User: What surface does this nanobody cover on its target, a Pasteurellaceae protein annotated as an addiction module antitoxin/putative RelE toxin-like protein?

Target sequence: MLQLSPTNAYKRDFKKIASELMASAEYIEVMYCLMHQLPLAEKYKDHPLQGELQGFRDCHIKPDLVLIYAVENNLLRLVRLGSHSELFG

Starting nanobody: QVQLQESGGGLVQAGGSLRLSCAASGRTSSASADAWFRQTPGKEREFVAAILLSSGRPLYADSVKGRLTISRGNAKNTVSLQMNVLKPDDTAVYYCAAIFMNEVFIDIYWGQGTQVTVSS

This is the structural model for those sequences.
Amino acid sequence: MLQLSPTNAYKRDFKKIASELMASAEYIEVMYCLMHQLPLAEKYKDHPLQGELQGFRDCHIKPDLVLIYAVENNLLRLVRLGSHSELFG
Amino acid sequence: QVQLQESGGGLVQAGGSLRLSCAASGRTSSASADAWFRQTPGKEREFVAAILLSSGRPLYADSVKGRLTISRGNAKNTVSLQMNVLKPDDTAVYYCAAIFMNEVFIDIYWGQGTQVTVSS
């Protein structure tokens, strides 16, 4: 399974919503699948990003809770976590 | 250290039902969720269902939606999986899991597993 590699930005994002995430079974399922390189269910809308974010992926833990991540070697890089407007707005 | 013991597995005919239970000891209020996973030989363990300890909100894998029900026991130290309309494809070792989250990763503590075999 991949090793987690959170950015400082991700850690700040996480702290803002930590209690809400602890109430999210979707976060558990997404993180398990990503760490084990298993397919994500279609509802999570996992897809690659384009342009300046080429090399990163976007998945929707909830309709308005986006995880930006990358897989490099044996690392799951956790880049950002938040609403679409917060991350792209 | 949380310790988990599954029970209720066994042999059942297709269309039948089973209820799995998981007893936890050493649990503290810091756990985030209880879950069930299952594994067939040669494959990674796959998510089946989870229940959040804070809210009691369940989540199910698409493959089991509508047939399986996760619930918390009366004493909050047990989690159960009611399995209905069982199919041969449900044959697997079922693992109870206790899930702890932190800002760096998710820790998962596993039970020993209980075999469920669904015959046609």

Advisor: It covers a mostly helical, largely nonpolar face that includes the target's Phe14, Ala25, Tyr27, Ile28, Met31 and Tyr32, using CDR2, CDR3 and framework residues. Numbering is sequential along each chain, with no antibody scheme. All structures and outcomes here are computed, and none is confirmed by experiment.

User: Estimate whether L52F improves, impairs or maintains binding.

Advisor: It is predicted to impair it. Leu52 in CDR2 rests against the target's Ala23, Ser24 and Ala25. With phenylalanine, no reliable bound arrangement emerges, so a poor fit for the ring is only an inference. Leucine stays.

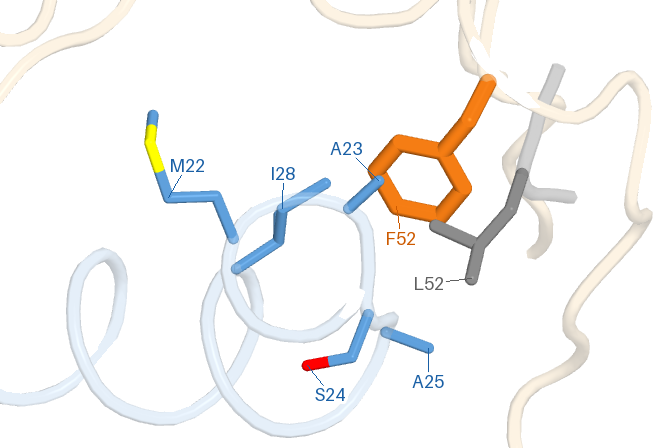
L52F near target Met22, Ala23, Ser24, Ala25 and Ile28, with the old side chain gray, the new one orange and target residues blue. Throughout, dashed lines are the polar contacts of just the one model drawn; the text counts only contacts that most of the models share.

User: Tighter or looser binding after F105S?

Advisor: Tighter, as modelled, making this the best design so far. Either side chain at this CDR3 position only grazes target Leu4, but binder Glu103 now reaches target Lys15, and binder Val104 meets target Lys11. Shedding an underused ring may let the loop settle.

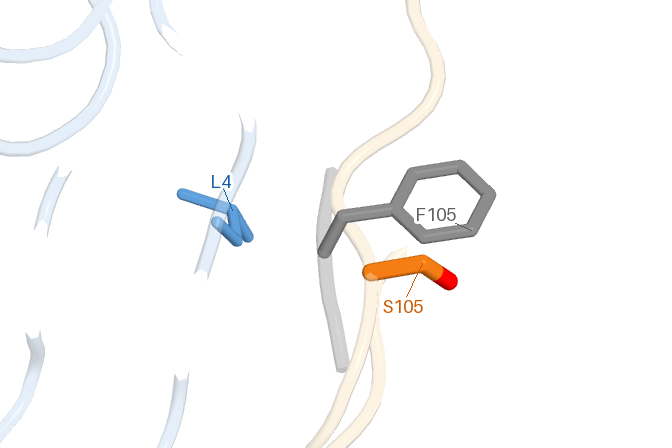
F105S beside target Leu4.

User: S54G would impair recognition of the target. True?

Advisor: Not true; predicted recognition stays steady. Neither residue at this CDR2 position makes lasting contact with the target, so there seems little to lose. Serine is kept.

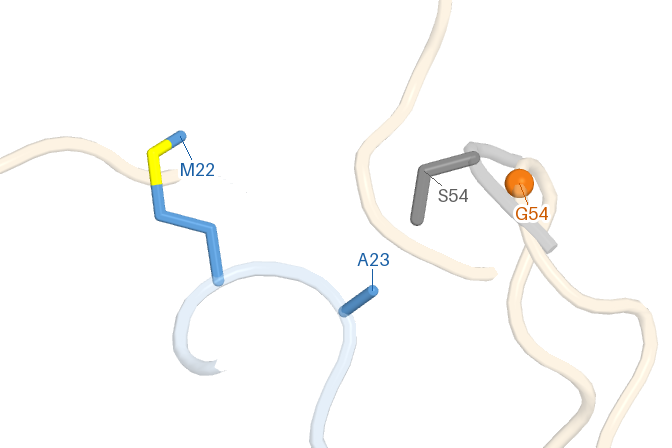
S54G with target Met22 and Ala23.

User: Is M101A likely to improve, impair or maintain binding?

Advisor: It likely impairs it. Met101 in CDR3 lies against the target's Met22, Tyr27 and Ile28, whereas alanine only brushes Met22. The shorter side chain probably leaves that nonpolar patch uncovered, and the variant is dropped.

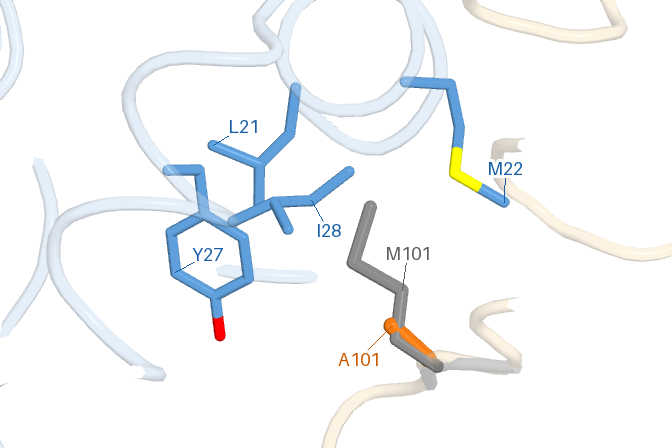
M101A with target Leu21, Met22, Tyr27 and Ile28.

User: Does M101Q+E103L+S105P make binding tighter or looser?

Advisor: Much looser, by prediction, so it is set aside. In the best design so far, binder Met101 covers its nonpolar patch, Ser105 skims target Leu4, and Glu103 lies against target Lys11, Phe14 and Lys15, forming a salt bridge with the last. The variant has no dependable pose. Added polarity, lost charge or a stiffer CDR3 could each contribute.

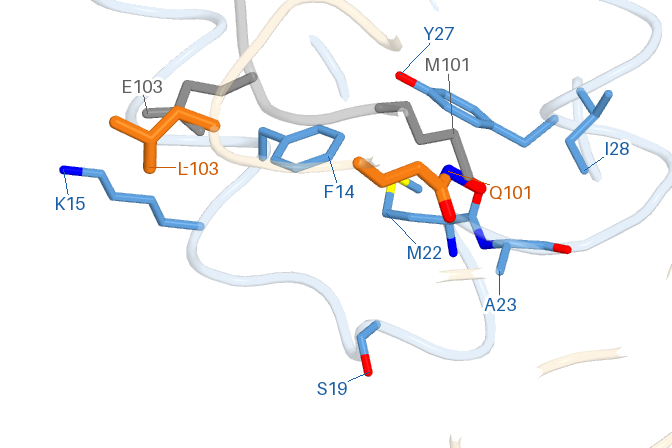
M101Q and E103L with target Phe14, Lys15, Ser19, Met22, Ala23, Tyr27 and Ile28.

User: True or false: R57K would impair recognition.

Advisor: False; computed recognition is about the same. Arg57 in CDR2 sits near the like-charged target Lys62, while lysine has no consistent partner. Binder Arg45 gains contact with target Tyr32, but no net benefit appears, so Arg57 remains.

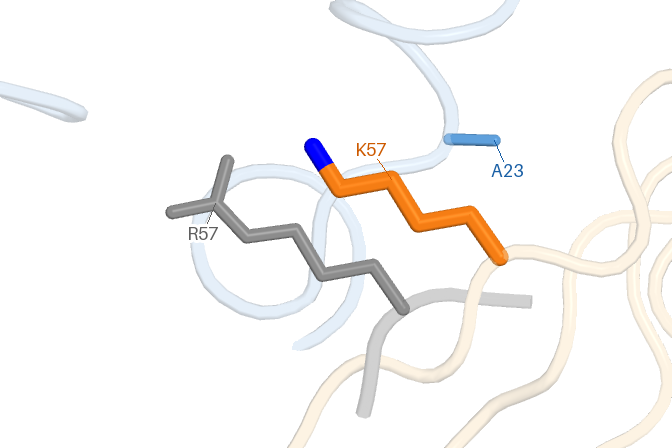
R57K with target Ala23.

User: Estimate the effect of E103W on binding.

Advisor: It is expected to impair it severely. Binder Glu103 pairs with target Lys15 and touches Lys11 and Phe14; with tryptophan, the complex cannot be placed with confidence. A large neutral ring cannot form that salt bridge, which suggests this lysine-flanked spot favors an acid. Glutamate stays.

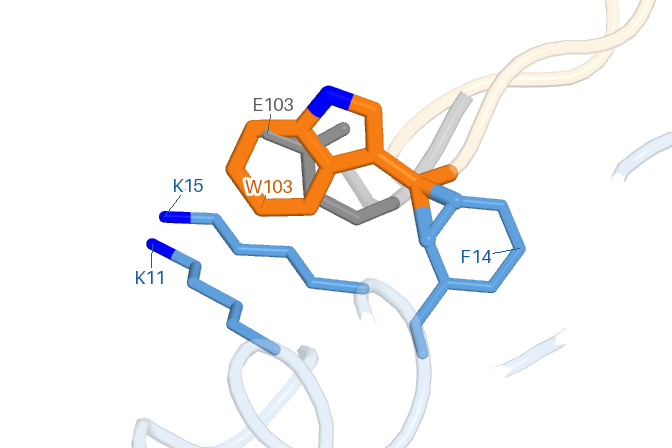
E103W with target Lys11, Phe14 and Lys15.

User: Tighter or looser after I106F?

Advisor: Much tighter in the prediction, and this becomes the best design so far. Ile106 in CDR3 contacts the target's Leu4, Met31 and Met35, while phenylalanine lies against Ile28, Met31 and Tyr32. A longer nonpolar side chain seems to fill this hydrophobic stretch of helix better.

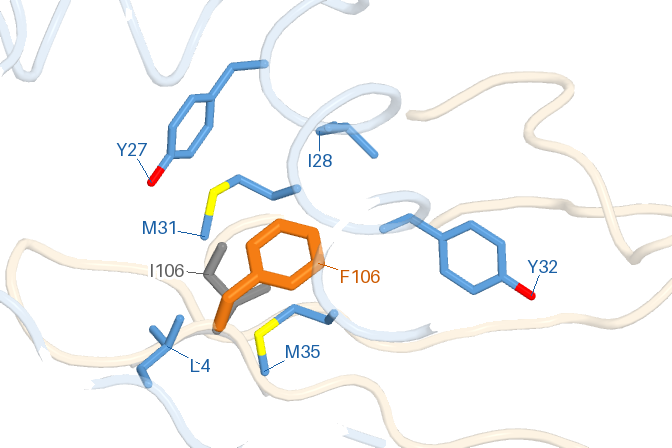
I106F with target Leu4, Tyr27, Ile28, Met31, Tyr32 and Met35.

User: L52F+L59F+F106I would impair recognition. True?

Advisor: True; predicted recognition falls sharply, and none is kept. Binder Phe52 extends beyond target Met22 and Ala23 to Ser24, Ala25 and Ile28, while binder Phe59 keeps Ala23 and Ala25 but loses Ser24. Binder Ile106 trades target Ile28 and Tyr32 for Tyr27 and Met35, and framework Phe47 also loses Ile28. Undoing the earlier gain at 106 probably contributes, though the shares cannot be separated.

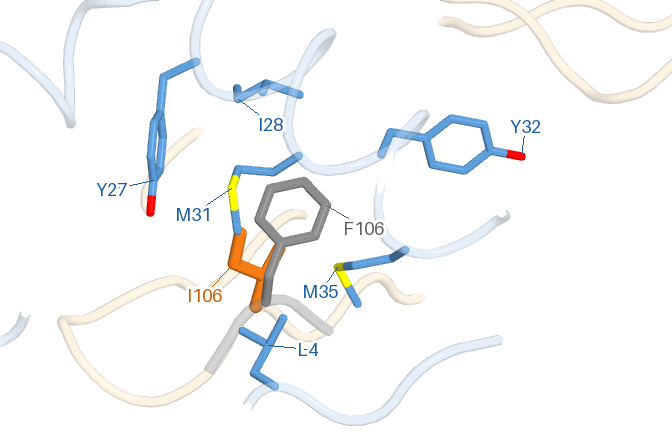
F106I with target Leu4, Tyr27, Ile28, Met31, Tyr32 and Met35.

User: Would I99V+N102D+F106E improve, impair or maintain binding?

Advisor: It likely impairs it greatly and is discarded. In CDR3, Val99 still touches target Ile28, and Asp102, like asparagine, only grazes target Phe14 and Tyr27. Glu106 replaces firm packing with glancing contacts to target Leu4, Met31, Tyr32 and Met35, and binder Phe47 loses target Ala25 and Ile28. A charge on this oily surface is the natural suspect, but it is not tested alone.

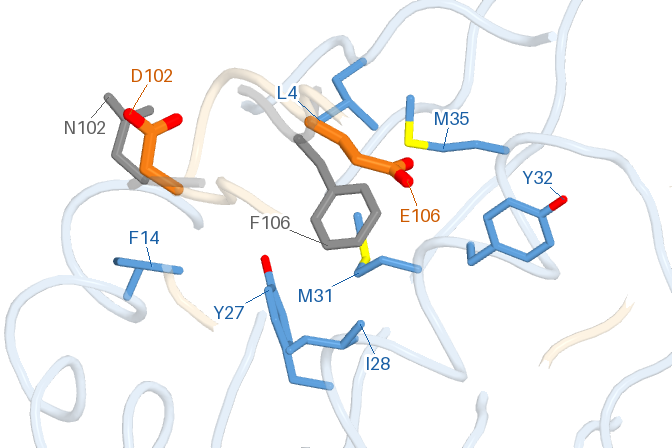
F106E and N102D with target Leu4, Phe14, Tyr27, Ile28, Met31, Tyr32 and Met35.

User: Is binding tighter or looser with T28V?

Advisor: Neither, really, as computed. This CDR1 position has no regular contact with the target as threonine or valine, so the hydroxyl appears unimportant to the interface. Threonine remains.

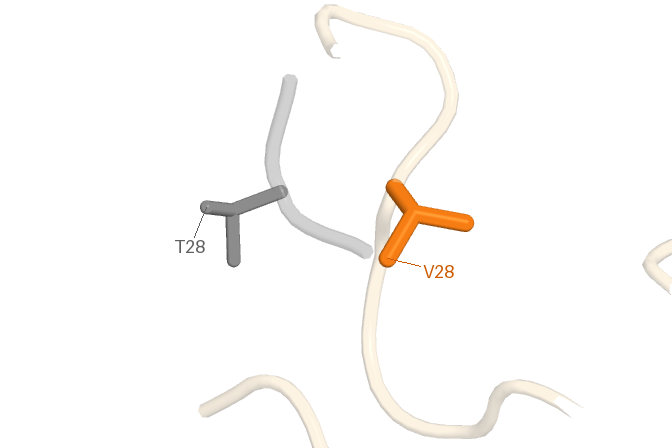
T28V, with the old binder overlaid on the new pose and no target residue near enough to draw.

User: Is it true that L59F would impair recognition?

Advisor: Yes, modelled recognition is impaired, so leucine stays. Both side chains at this position by CDR2 touch target Ala23, Ser24 and Ala25. Binder Met101 even gains target Ala23, and binder Phe106 gains target Met35, so the contacts do not explain the decline.

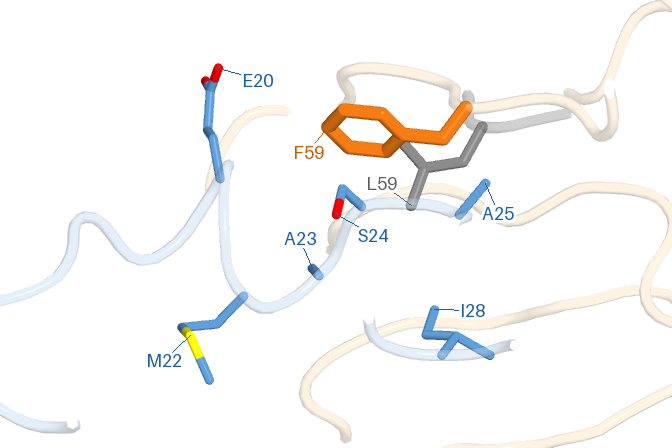
L59F with target Glu20, Met22, Ala23, Ser24, Ala25 and Ile28.

User: Estimate whether L52V improves, impairs or maintains binding.

Advisor: It likely impairs it and is not retained. Valine keeps leucine's contacts with target Met22 and Ala23. Elsewhere, binder Arg45 gains a backbone hydrogen bond to target Tyr32, while binder Phe106 exchanges Tyr32 for Met35. The cause is unclear, but with larger and smaller replacements both faring worse, leucine's shape may matter.

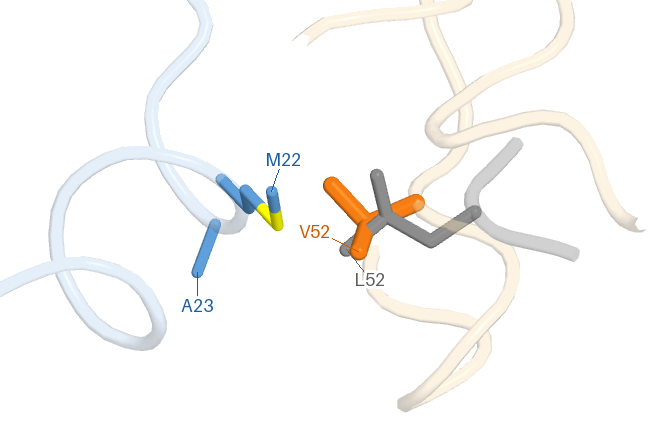
L52V with target Met22 and Ala23.

User: Tighter or looser binding with F106Y?

Advisor: Far looser, the prediction says, so Phe106 stays. Tyrosine still lies against target Met31 and Tyr32, but replaces packing on Ile28 with a hydrogen bond to its backbone. Binder Phe47 loses target Ala25 and Ile28, and binder Leu59 shifts from target Ala23 to Glu26. Accommodating the hydroxyl may displace the nanobody at a cost the bond cannot repay.

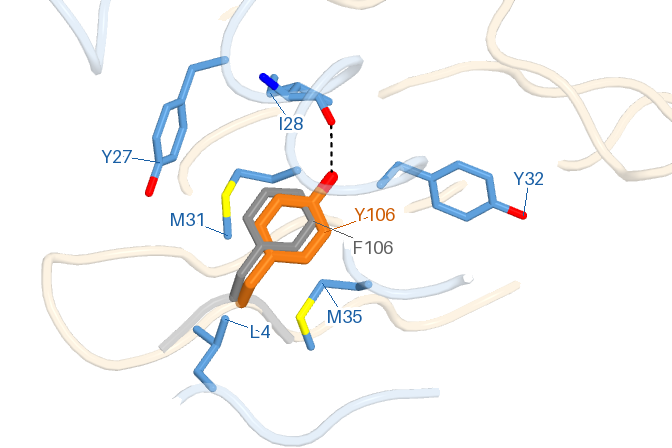
F106Y with target Leu4, Tyr27, Ile28, Met31, Tyr32 and Met35.

User: E103D would impair recognition. True?

Advisor: Not true; it is expected to hold steady. Aspartate packs less against target Lys15 but preserves the salt bridge and the contacts with target Lys11 and Phe14. Charge seems to matter more than length here. Glutamate is carried forward.

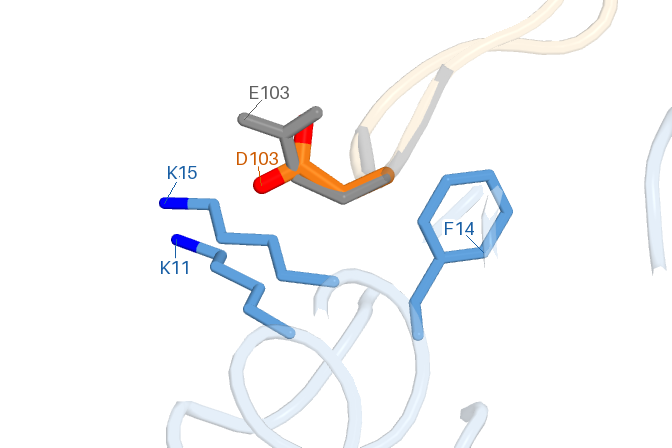
E103D with target Lys11, Phe14 and Lys15.

User: Does A33Y+P58Q+M101A improve, impair or maintain binding?

Advisor: It is predicted to improve it, and all three substitutions enter the best design so far. Ala33 in CDR1 has no stable contact, whereas tyrosine packs against target Met22 and Ile28 and hydrogen-bonds to the Met22 backbone. CDR2 position 58 stays out of contact, and binder Ala101 only skims target Met22 and Tyr27. Binder Ile99 loses target Ile28, and binder Phe106 trades target Tyr32 for Met35. Since M101A alone was unfavorable earlier, Tyr33 may be taking over the patch methionine vacates, though no variant isolates it.

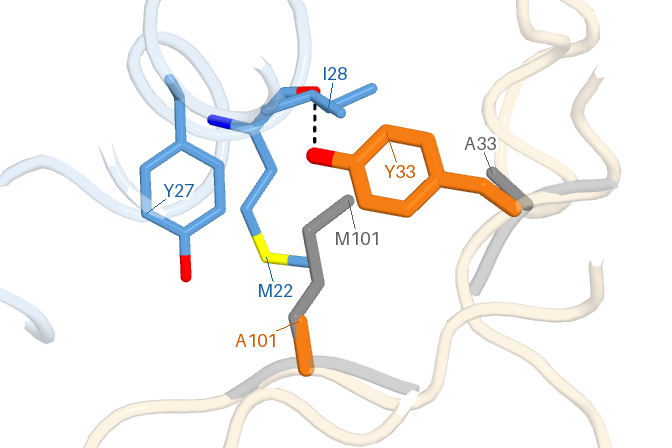
M101A and A33Y with target Met22, Tyr27 and Ile28.

User: And is F106M tighter or looser?

Advisor: Neither, by prediction, so phenylalanine is retained. Methionine keeps the contacts with target Tyr27, Met31 and Met35, losing only Ile28. In this design, a long nonpolar side chain appears sufficient without a ring.

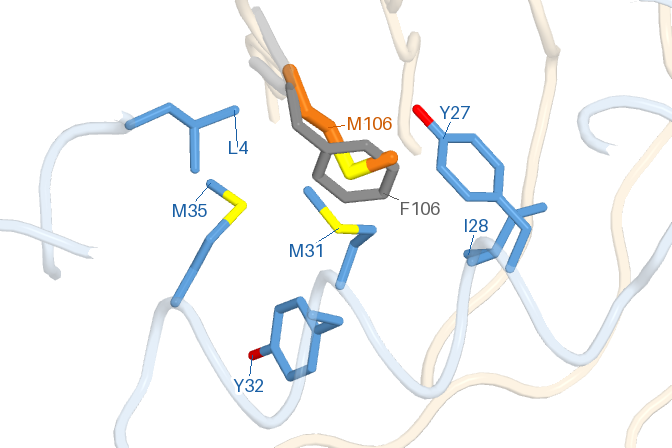
F106M with target Leu4, Tyr27, Ile28, Met31, Tyr32 and Met35.

User: Which design comes out best overall?

Advisor: The one carrying A33Y+P58Q+M101A+F105S+I106F. It is predicted to bind far better than the start, with a confidently modelled interface.

Final nanobody: QVQLQESGGGLVQAGGSLRLSCAASGRTSSASYDAWFRQTPGKEREFVAAILLSSGRQLYADSVKGRLTISRGNAKNTVSLQMNVLKPDDTAVYYCAAIFANEVSFDIYWGQGTQVTVSS

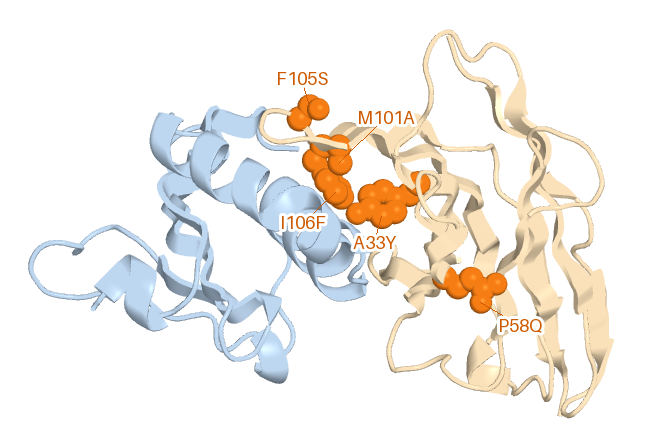
The whole final complex, with the target pale blue, the binder pale orange and side chains that differ from the start as orange spheres.

User: What does this target want from a binder?

Advisor: The predictions favor nonpolar cover over the target's Met22, Tyr27, Ile28, Met31 and Met35. That means phenylalanine or methionine at binder position 106, and a substantial side chain on target Met22 and Ile28, from Met101 or, apparently, Tyr33. They favor leucines at binder 52 and 59 along target Met22 to Ala25, an acid at 103 facing target Lys15, and serine over phenylalanine at 105.

The framework supplies contacts that no substitution tests: Phe37, Arg45 and Trp110 join CDR3 Ile108 around target Tyr32, Phe47 covers target Ala25, Ile28 and Glu29, and Asp62 pairs with target Lys43.

The predictions argue against tyrosine, isoleucine and probably charge at binder 106, losing the acid at 103, phenylalanine at 52 or 59, valine at 52, and trimming Met101 with nothing to replace it. The substitutions tried at binder 28, 54 and 57 make little computed difference.